Substitutions in a nanobody against a halobacterial phage integrase

The target is the N-terminal SAM-like domain of a phage integrase from Halobacteria.

Target sequence: MPRELSEDPKDRLGVYKRLEEVPSRYRLNQHAAAYRDKDVWETFLEDHLFPQYSSDRYRQDTCRAGQLWKEHMADRGRHHALATPADVDQWCKSLLDRRNVRTVYNHYWVRLERFYSWLLARTDHPHVYQPFLMAAVEYDTAGRIWDAKVSSR

Starting nanobody, numbered sequentially rather than by an antibody scheme: QVQLQESGGGLEQPGGSLRLSCATSGVKLRRKMMGWYRQAPGKQRELVATFLSPLGTDYADFVEGRFTISRDNAKNTVYLQMNGLRPEDTAVYYCHALVWDNRLSRALYYWGQGTQVTVSS

Backbone model:
């Protein structure tokens, strides 16, 4: 049984702990064509997230996080549902230019981690790994954001 | 609640066979990621075989075609057929499944308590 709130991101990861452990046939980069022009984030909001959470403030914050993520991933030439751990770490770095660690965790990391956790659980998506938790394992900046989750009061 | 319960372990001779079973409850059998890990004393827990539906199945390289993962939806059971057993297959074998948890809005991995497989040297 998994512990409900393990502090170690490795405990939240399943079969693969690092991207290089993922067989190449299961890496997300191969799905770019299938994802072209699909707003997967919007589907997540409409079909999963917003039916459970209806506050205007929450919706606004969530849409903002999603927009910044889509822009970040577009600038890197990758679909917003097909990120690598390196994409996540770079996003964390860019967000920290103008925000403190707790803000990045509470308003940005949590929302995108949930998005990828949802993709991981979907049988209609090919996801077999989680790039946010992998980034927390592998990278200093993403690890700092994860550590704010542990130390938050 | 999700429960995974392994059985079918035991003592076997080199070259022998065992079939492990994982009875499931609280989860639909056709979950996306469901399968088997093992852990030998002093070693890291490692993948043996897993369904990656819809992508198919994945086997660790050390399996070398000797093990087969399967499922029986009517019995809500996942199996690992183990043939050509070797002393290095000695380990505790764990069933695992990825399940969506609505309260946490997260995908979580569940583990059984494990079943011991011992292959005499």
């Amino acid at each position: 049984m998994p512990r409900e709130l393990s502090e170690d991101p490795k405990d939240r990861l399943g079969v693969y702990k690092r991207l290089e452990e993922v067989p190449s046939r299961y890496r997300l980069n191969q799905h770019a064509a299938a994802y072209r022009d699909k707003d997967v984030w919007e589907t997540f909001l409409e079909d999963h997230l917003f039916p459970q959470y209806s506050s205007d403030r929450y919706r606004q914050d969530t849409c903002r996080a999603g927009q910044l993520w889509k822009e970040h991933m577009a600038d890197r030439g990758r679909h917003h549902a097909l990120a690598t751990p390196a994409d996540v770490d770079q996003w964390c770095k860019s967000l920290l230019d103008r925000r403190n660690v707790r803000t990045v965790y509470n308003h940005y990391w949590v929302r995108l981690e949930r998005f990828y956790s949802w993709l991981l659980a979907r049988t209609d998506h090919p996801h077999v790994y989680q790039p946010f938790l992998m980034a927390a394992v592998e990278y200093d900046t993403a690890g700092r954001i994860w550590d704010a989750k542990v130390s938050s009061r | 609640q999700v429960q995974l319960q392994e059985s079918g372990g035991g003592l076997e001779q080199p070259g022998g066979s065992l079939r492990l079973s994982c009875a499931t409850s609280g989860v639909k059998l056709r979950r996306k990621m469901m399968g088997w890990y093992r852990q030998a004393p002093g070693k890291q827990r490692e993948l043996v075989a897993t369904f990656l539906s819809p992508l198919g199945t994945d086997y660790a390289d050390f399996v070398e075609g000797r093990f087969t993962i399967s499922r029986d939806n009517a019995k809500n059971t996942v199996y690992l057929q183990m043939n050509g057993l070797r002393p290095e297959d000695t380990a505790v074998y764990y069933c695992h499944a990825l399940v969506w948890d609505n309260r946490l809005s997260r995908a979580l991995y569940y583990w059984g308590q494990g079943t011991q497989v011992t292959v005499s040297s």

Every structure and binding outcome here comes from computation, not from experiment.

Q: In trial 1, do tyrosine in place of the binder's Lys32 and isoleucine in place of Tyr110 affect binding?

A: They seem to: predicted binding weakens, so the starting sequence remains the working design. In CDR1, Lys32 hydrogen-bonds to the backbone of target Leu119, Leu120, Arg122, His125 and His127, while CDR3's Tyr110 rests against target Met1 and Pro2. Neither replacement finds a lasting contact, and the binder shifts. Either substitution could be responsible.

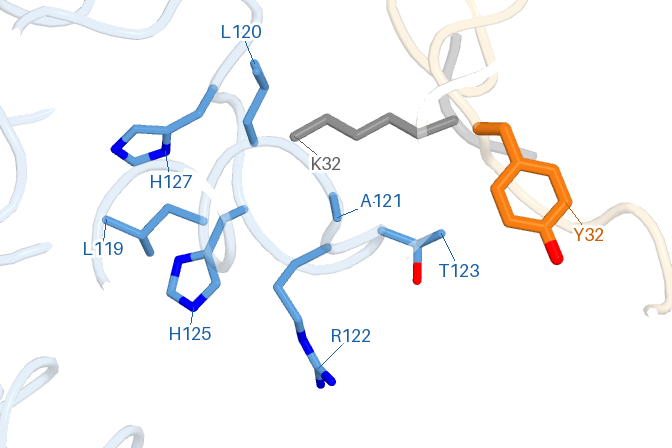
Tyrosine (orange, new) in place of Lys32 (gray, old), with target residues including Leu120, Arg122 and His127 in blue. Each close-up shows one of several predicted models, with close polar atoms joined by dashes; some don't hold up in repeat predictions, and the text doesn't count them.

Q: In trial 2, would arginine in place of Met33 and phenylalanine in place of Tyr109 make binding weaker or stronger?

A: Weaker, the prediction says. Met33 in CDR1 lies against target Val15 and Val128. Arginine leaves that nonpolar patch for backbone groups used by binder Lys32, which loses its bonds to target Leu120 and His127, so the two cations may compete. Phenylalanine keeps the tyrosine's contacts with target Leu13 and Gly14, though its effect is not isolated.

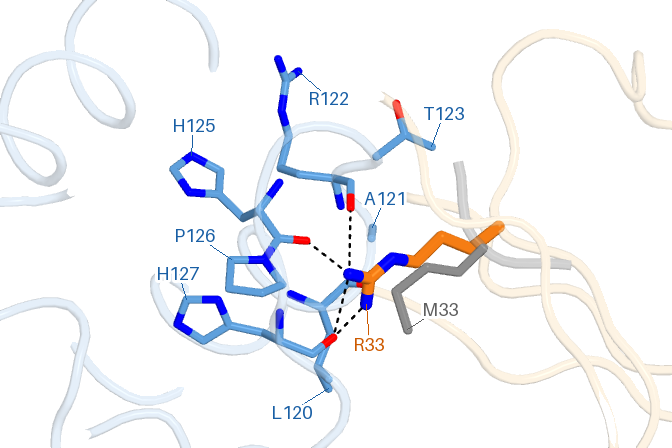
Arginine in place of Met33, with the old binder overlaid on the new pose, near target Leu120, Arg122 and His127.

Q: Could trial 3, with isoleucine in place of Leu52, asparagine in place of Pro54 and tyrosine in place of Arg103, cost the binder some grip?

A: No, the predicted grip stays as before, and none is kept. In CDR2, isoleucine retains target Tyr26 and adds Val128, while asparagine bonds to the backbone of target Thr123. Binder position 103 stays unengaged. Contacts lost elsewhere, with target Thr123 and Pro2, may offset the gains.

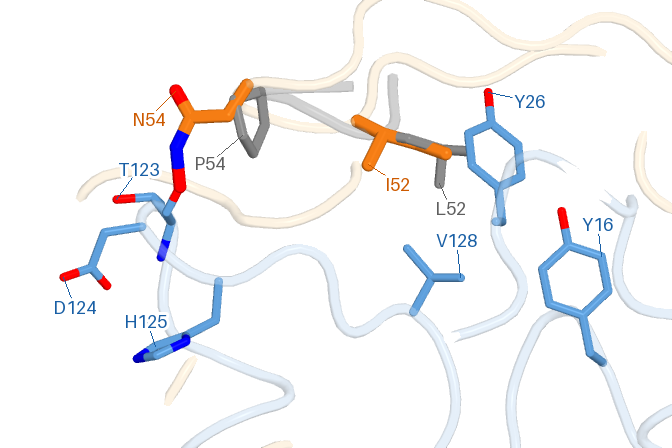
Isoleucine in place of Leu52 and asparagine in place of Pro54, near target Tyr26, Thr123 and Val128.

Q: Is trial 4, arginine in place of Lys32, predicted to improve on the working design?

A: No, it is roughly equal, and lysine stays. Arginine leans on target Ala121 and makes none of the lysine's backbone hydrogen bonds. That network therefore seems less essential than it looks, at least while the positive charge remains.

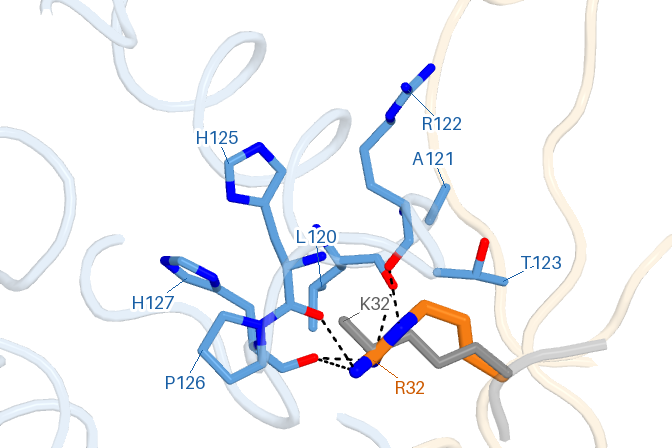
Arginine in place of Lys32, near target Leu120, Ala121 and Arg122.

Q: Does trial 5, isoleucine in place of Thr57, do anything to binding?

A: Not really; it is computed to be neutral and is set aside. This CDR2 position trades a backbone hydrogen bond with target Tyr26 for glancing contact with Arg25 and Tyr26, suggesting that the bond contributes little.

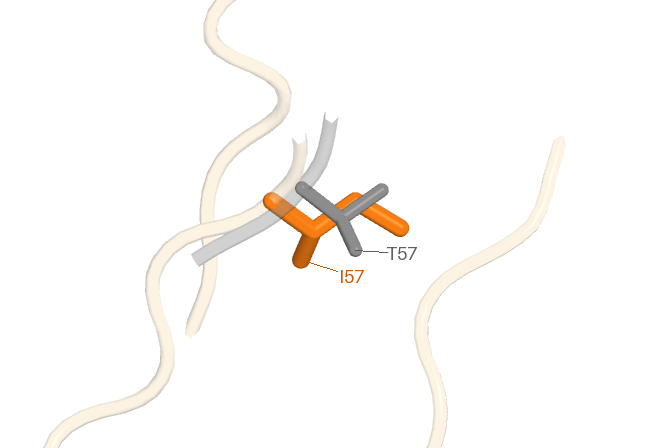
Isoleucine in place of Thr57, with no target residue close enough to draw.

Q: With leucine in place of Pro54 and glutamate in place of Asp58, is the trial 6 variant a tighter or a looser binder?

A: Neither; predicted affinity matches the working design, which stands. Leucine settles against target Thr123, which proline only grazes. Glutamate preserves the salt bridge to target Arg25 but loses the hydrogen bond to Tyr16. These small changes may cancel.

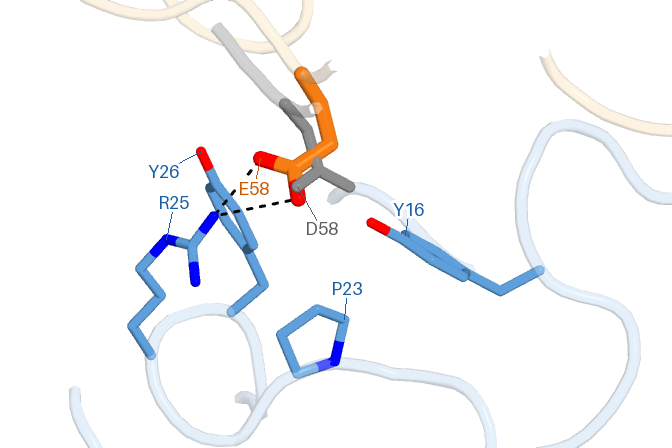
Glutamate in place of Asp58, near target Tyr16, Arg25 and Tyr26.

Q: For trial 7, tell me whether lysine in place of Asp58 affects binding.

A: It seems to: predicted binding improves, and Lys58 joins the working design. Reversing the charge gives up the salt bridge to target Arg25 and the hydrogen bond to Tyr16. Lysine instead lies along target Val15 and Tyr16, a surface suited to its long hydrocarbon stem. The binder also shifts, bringing its Leu52 against target Tyr16 and its Trp100 against target Phe44 and Arg114, so the benefit may come from the overall fit.

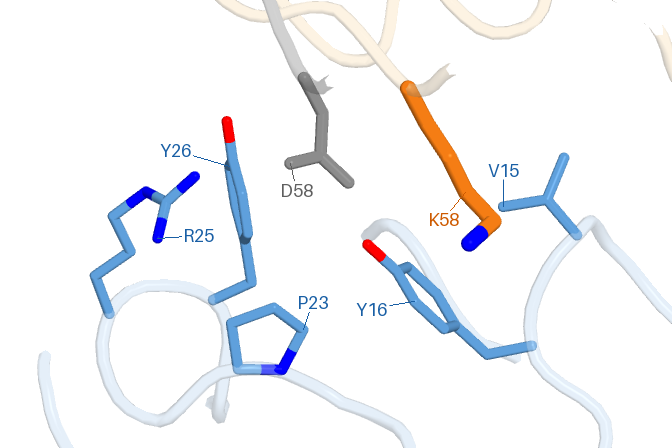
Lysine in place of Asp58, near target Val15, Tyr16 and Arg25.

Q: Would trial 8, with tyrosine in place of Leu104 and aspartate in place of Ser105, give weaker or stronger binding?

A: Stronger, by prediction, and both CDR3 substitutions are carried forward. Leucine only brushes target Tyr53, whereas tyrosine rests on target Leu5. Serine bonds to the backbone of target His48; aspartate bonds to His48 and also pairs its negative charge with target Arg114. The binder shifts again. Both the packing and the salt bridge plausibly help, but their shares cannot be separated.

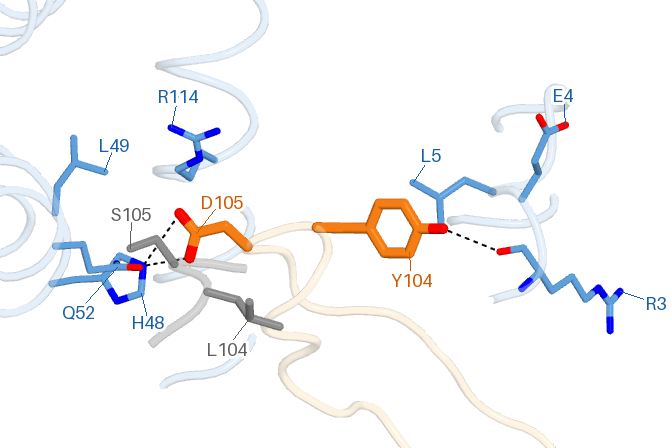
Aspartate in place of Ser105 and tyrosine in place of Leu104, near target Leu5, His48 and Arg114.

Q: In trial 9, could aspartate in place of Tyr109 cost the binder some grip?

A: Yes, the modelled grip loosens, and the substitution is dropped. The tyrosine ring covers target Arg12, Leu13 and Gly14, while the short aspartate here only skims Met1 and Arg3. Losing that coverage with nothing in return probably explains the decline.

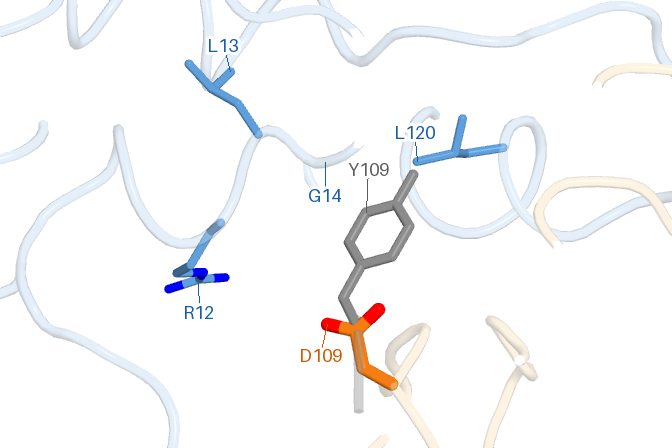
Aspartate in place of Tyr109, near target Arg12, Leu13 and Gly14.

Q: Is trial 10, with alanine in place of Leu98 and tryptophan in place of Tyr109, predicted to be an improvement?

A: No, a large step backward. Alanine loses the leucine's nonpolar contact with target Leu120. Tryptophan keeps target Leu13 and Gly14 but misses Arg12, and binder Met33 moves from target Val15 to Leu120. A gap at one position or excess bulk at the other could be the cause.

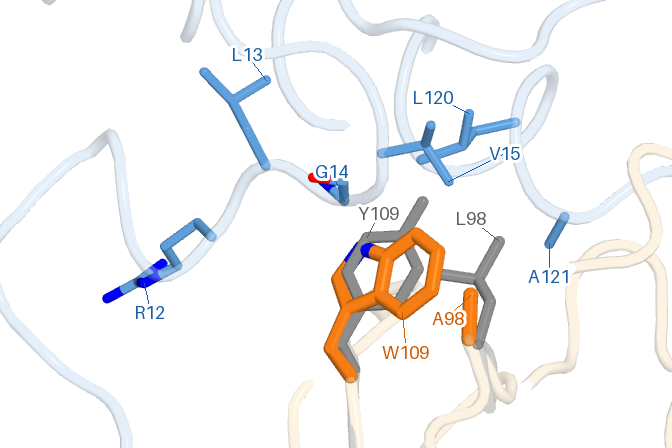
Tryptophan in place of Tyr109 and alanine in place of Leu98, near target Leu13, Gly14 and Leu120.

Q: Trial 11 puts isoleucine in place of Met33, phenylalanine in place of Leu108 and aspartate in place of Tyr109. Does that do anything to binding?

A: Yes, it weakens predicted binding. Position 33 exchanges target Val15 and Val128 for Leu120, and position 108 exchanges target Leu5 and Arg12 for Pro2. Aspartate merely grazes target Arg3. Together they withdraw from the target's Arg12 to Val15 stretch, a likely source of the loss.

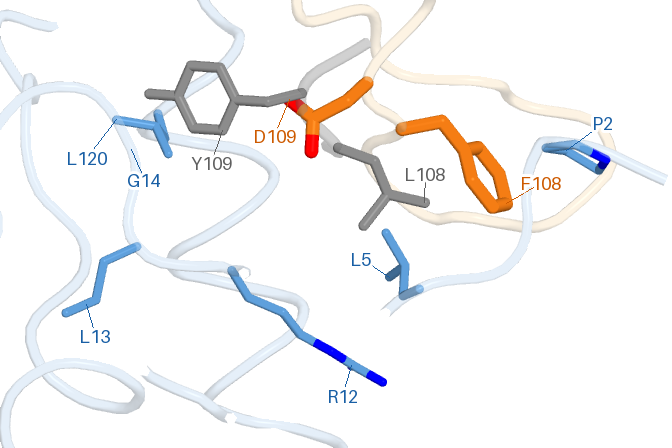
Aspartate in place of Tyr109 and phenylalanine in place of Leu108, near target Pro2, Leu5 and Arg12.

Q: Is the trial 12 variant, with serine in place of Arg30 and aspartate in place of both Lys58 and Tyr109, tighter or looser than the working design?

A: Neither; computed affinity is about equal, and nothing is adopted. Serine loses only a faint touch on target Ala121. Asp58 leaves target Val15, restores the Arg25 salt bridge and bonds to Tyr26. Asp109 covers less than tyrosine but now hydrogen-bonds to the backbone of target Gly14. These polar contacts may compensate for the missing ring.

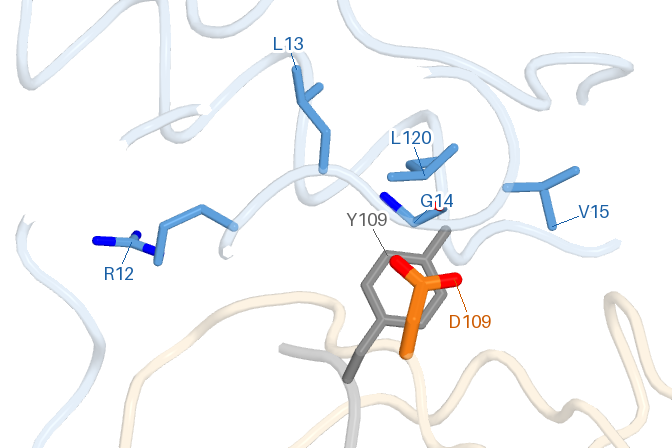
Aspartate in place of Tyr109, near target Leu13, Gly14 and Val15.

Q: Could trial 13, methionine in place of Tyr109, loosen the binder's hold?

A: Yes, the predicted hold loosens greatly. Methionine keeps target Gly14 but loses Arg12 and Leu13, and binder Met33 slips off target Val15. Binder Arg45 also approaches the like charge of target Arg3. A flexible nonpolar chain seems a poor stand-in for the flat ring.

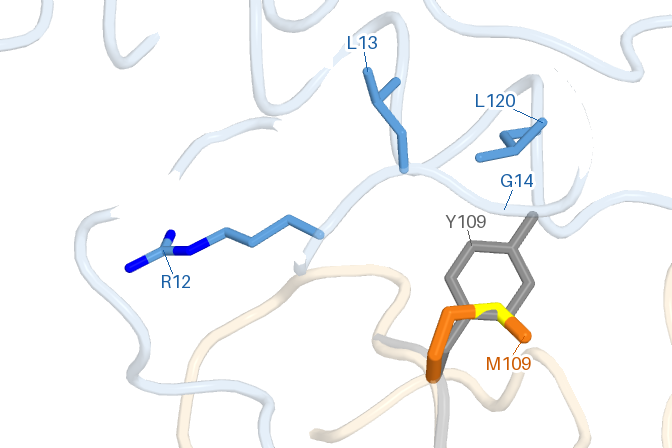
Methionine in place of Tyr109, near target Arg12, Leu13 and Gly14.

Q: For trial 14, tell me whether isoleucine in place of Met33 affects binding on its own.

A: It doesn't appear to in the prediction, and methionine stays. Isoleucine keeps target Val128 while losing Val15, so this position seems to tolerate a shorter nonpolar side chain.

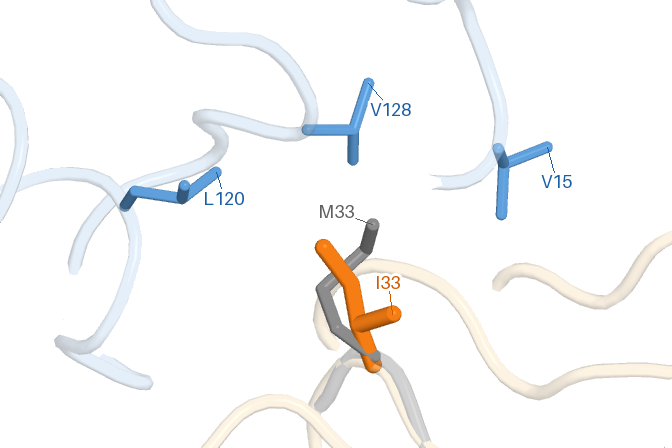
Isoleucine in place of Met33, near target Val15, Leu120 and Val128.

Q: In trial 15, would asparagine in place of both Lys58 and Leu98, with phenylalanine in place of Tyr109, make binding weaker or stronger?

A: Much weaker, as modelled. Position 58 moves from target Val15 to hydrogen bonds with Arg25 and Tyr26. Asn98 bonds to the backbone of target Leu120 but gives up the nonpolar packing there, and Phe109 trades target Arg12 for Leu120. As in trial 10, a large loss accompanies removal of binder Leu98, although neither trial isolates it.

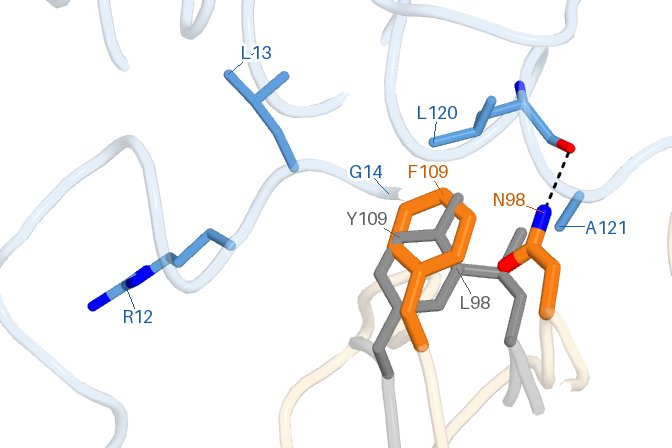
Phenylalanine in place of Tyr109 and asparagine in place of Leu98, near target Leu13, Gly14 and Leu120.

Q: Is trial 16, with lysine in place of Arg31, phenylalanine in place of Leu108 and aspartate in place of Tyr109, predicted to improve on the working design?

A: Yes, an improvement, and all three are kept. Lysine, like arginine, hardly reaches target Thr123. Phe108 retains target Leu5 and Arg12 and adds Ser6. Asp109 replaces ring packing with hydrogen bonds to the target backbone from Asp11 through Gly14, plus a salt bridge to target Lys17. A carboxylate suits backbone amides and a nearby cation, which may explain the contrast with trials 9 and 11, where it lacks such partners. Trial 11 also has Phe108, however, and the contacts do not explain why this arrangement forms only here.

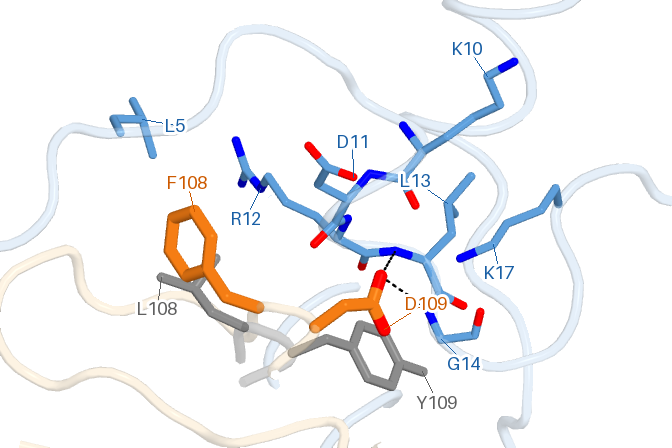
Aspartate in place of Tyr109 and phenylalanine in place of Leu108, near target Leu5, Asp11, Arg12 and Lys17.

Q: Does trial 17, aspartate in place of Leu29, do anything to binding?

A: Not really; it is predicted to be neutral, and leucine stays. Neither side chain at this CDR1 position makes lasting contact with the target.

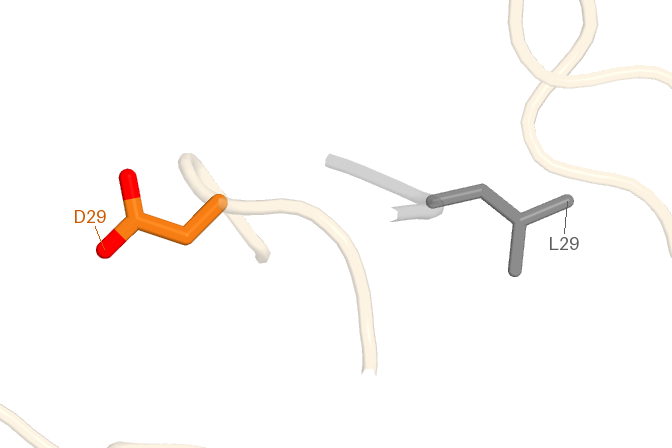
Aspartate in place of Leu29, with the old binder overlaid on the new pose and no target residue close enough to draw.

The best design combines the substitutions of trials 7, 8 and 16 and is predicted to bind far better than the start, with a confidently modelled interface.

Final sequence: QVQLQESGGGLEQPGGSLRLSCATSGVKLRKKMMGWYRQAPGKQRELVATFLSPLGTKYADFVEGRFTISRDNAKNTVYLQMNGLRPEDTAVYYCHALVWDNRYDRAFDYWGQGTQVTVSS

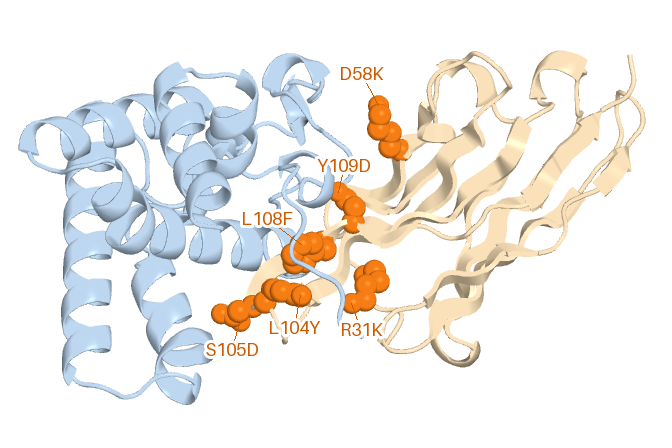
The final complex, with the target pale blue, the binder pale orange and side chains that differ from the start as orange spheres.

The predictions favor an interface carried largely by CDR3. They favor leucine at binder position 98 against target Leu120, and tyrosine at 104 together with aspartate at 105, facing target Leu5 and Arg114. Binder Trp100, never varied, lies against target His48, Ser117, Trp118 and Ala121. Binder position 109 seems to need close engagement with the target around Arg12 to Gly14, through either a tyrosine ring or a hydrogen-bonded aspartate, which does best alongside binder Lys31 and Phe108.

Outside CDR3, the favored designs have a positive side chain at binder position 32, nonpolar ones at 33 and 52 near target Val15 and Val128, and lysine at 58 against target Tyr16. The predictions argue against methionine or an unpartnered aspartate at binder position 109 and, less certainly because other substitutions accompany them, against a small or polar residue at 98, tyrosine at 32 and arginine at 33.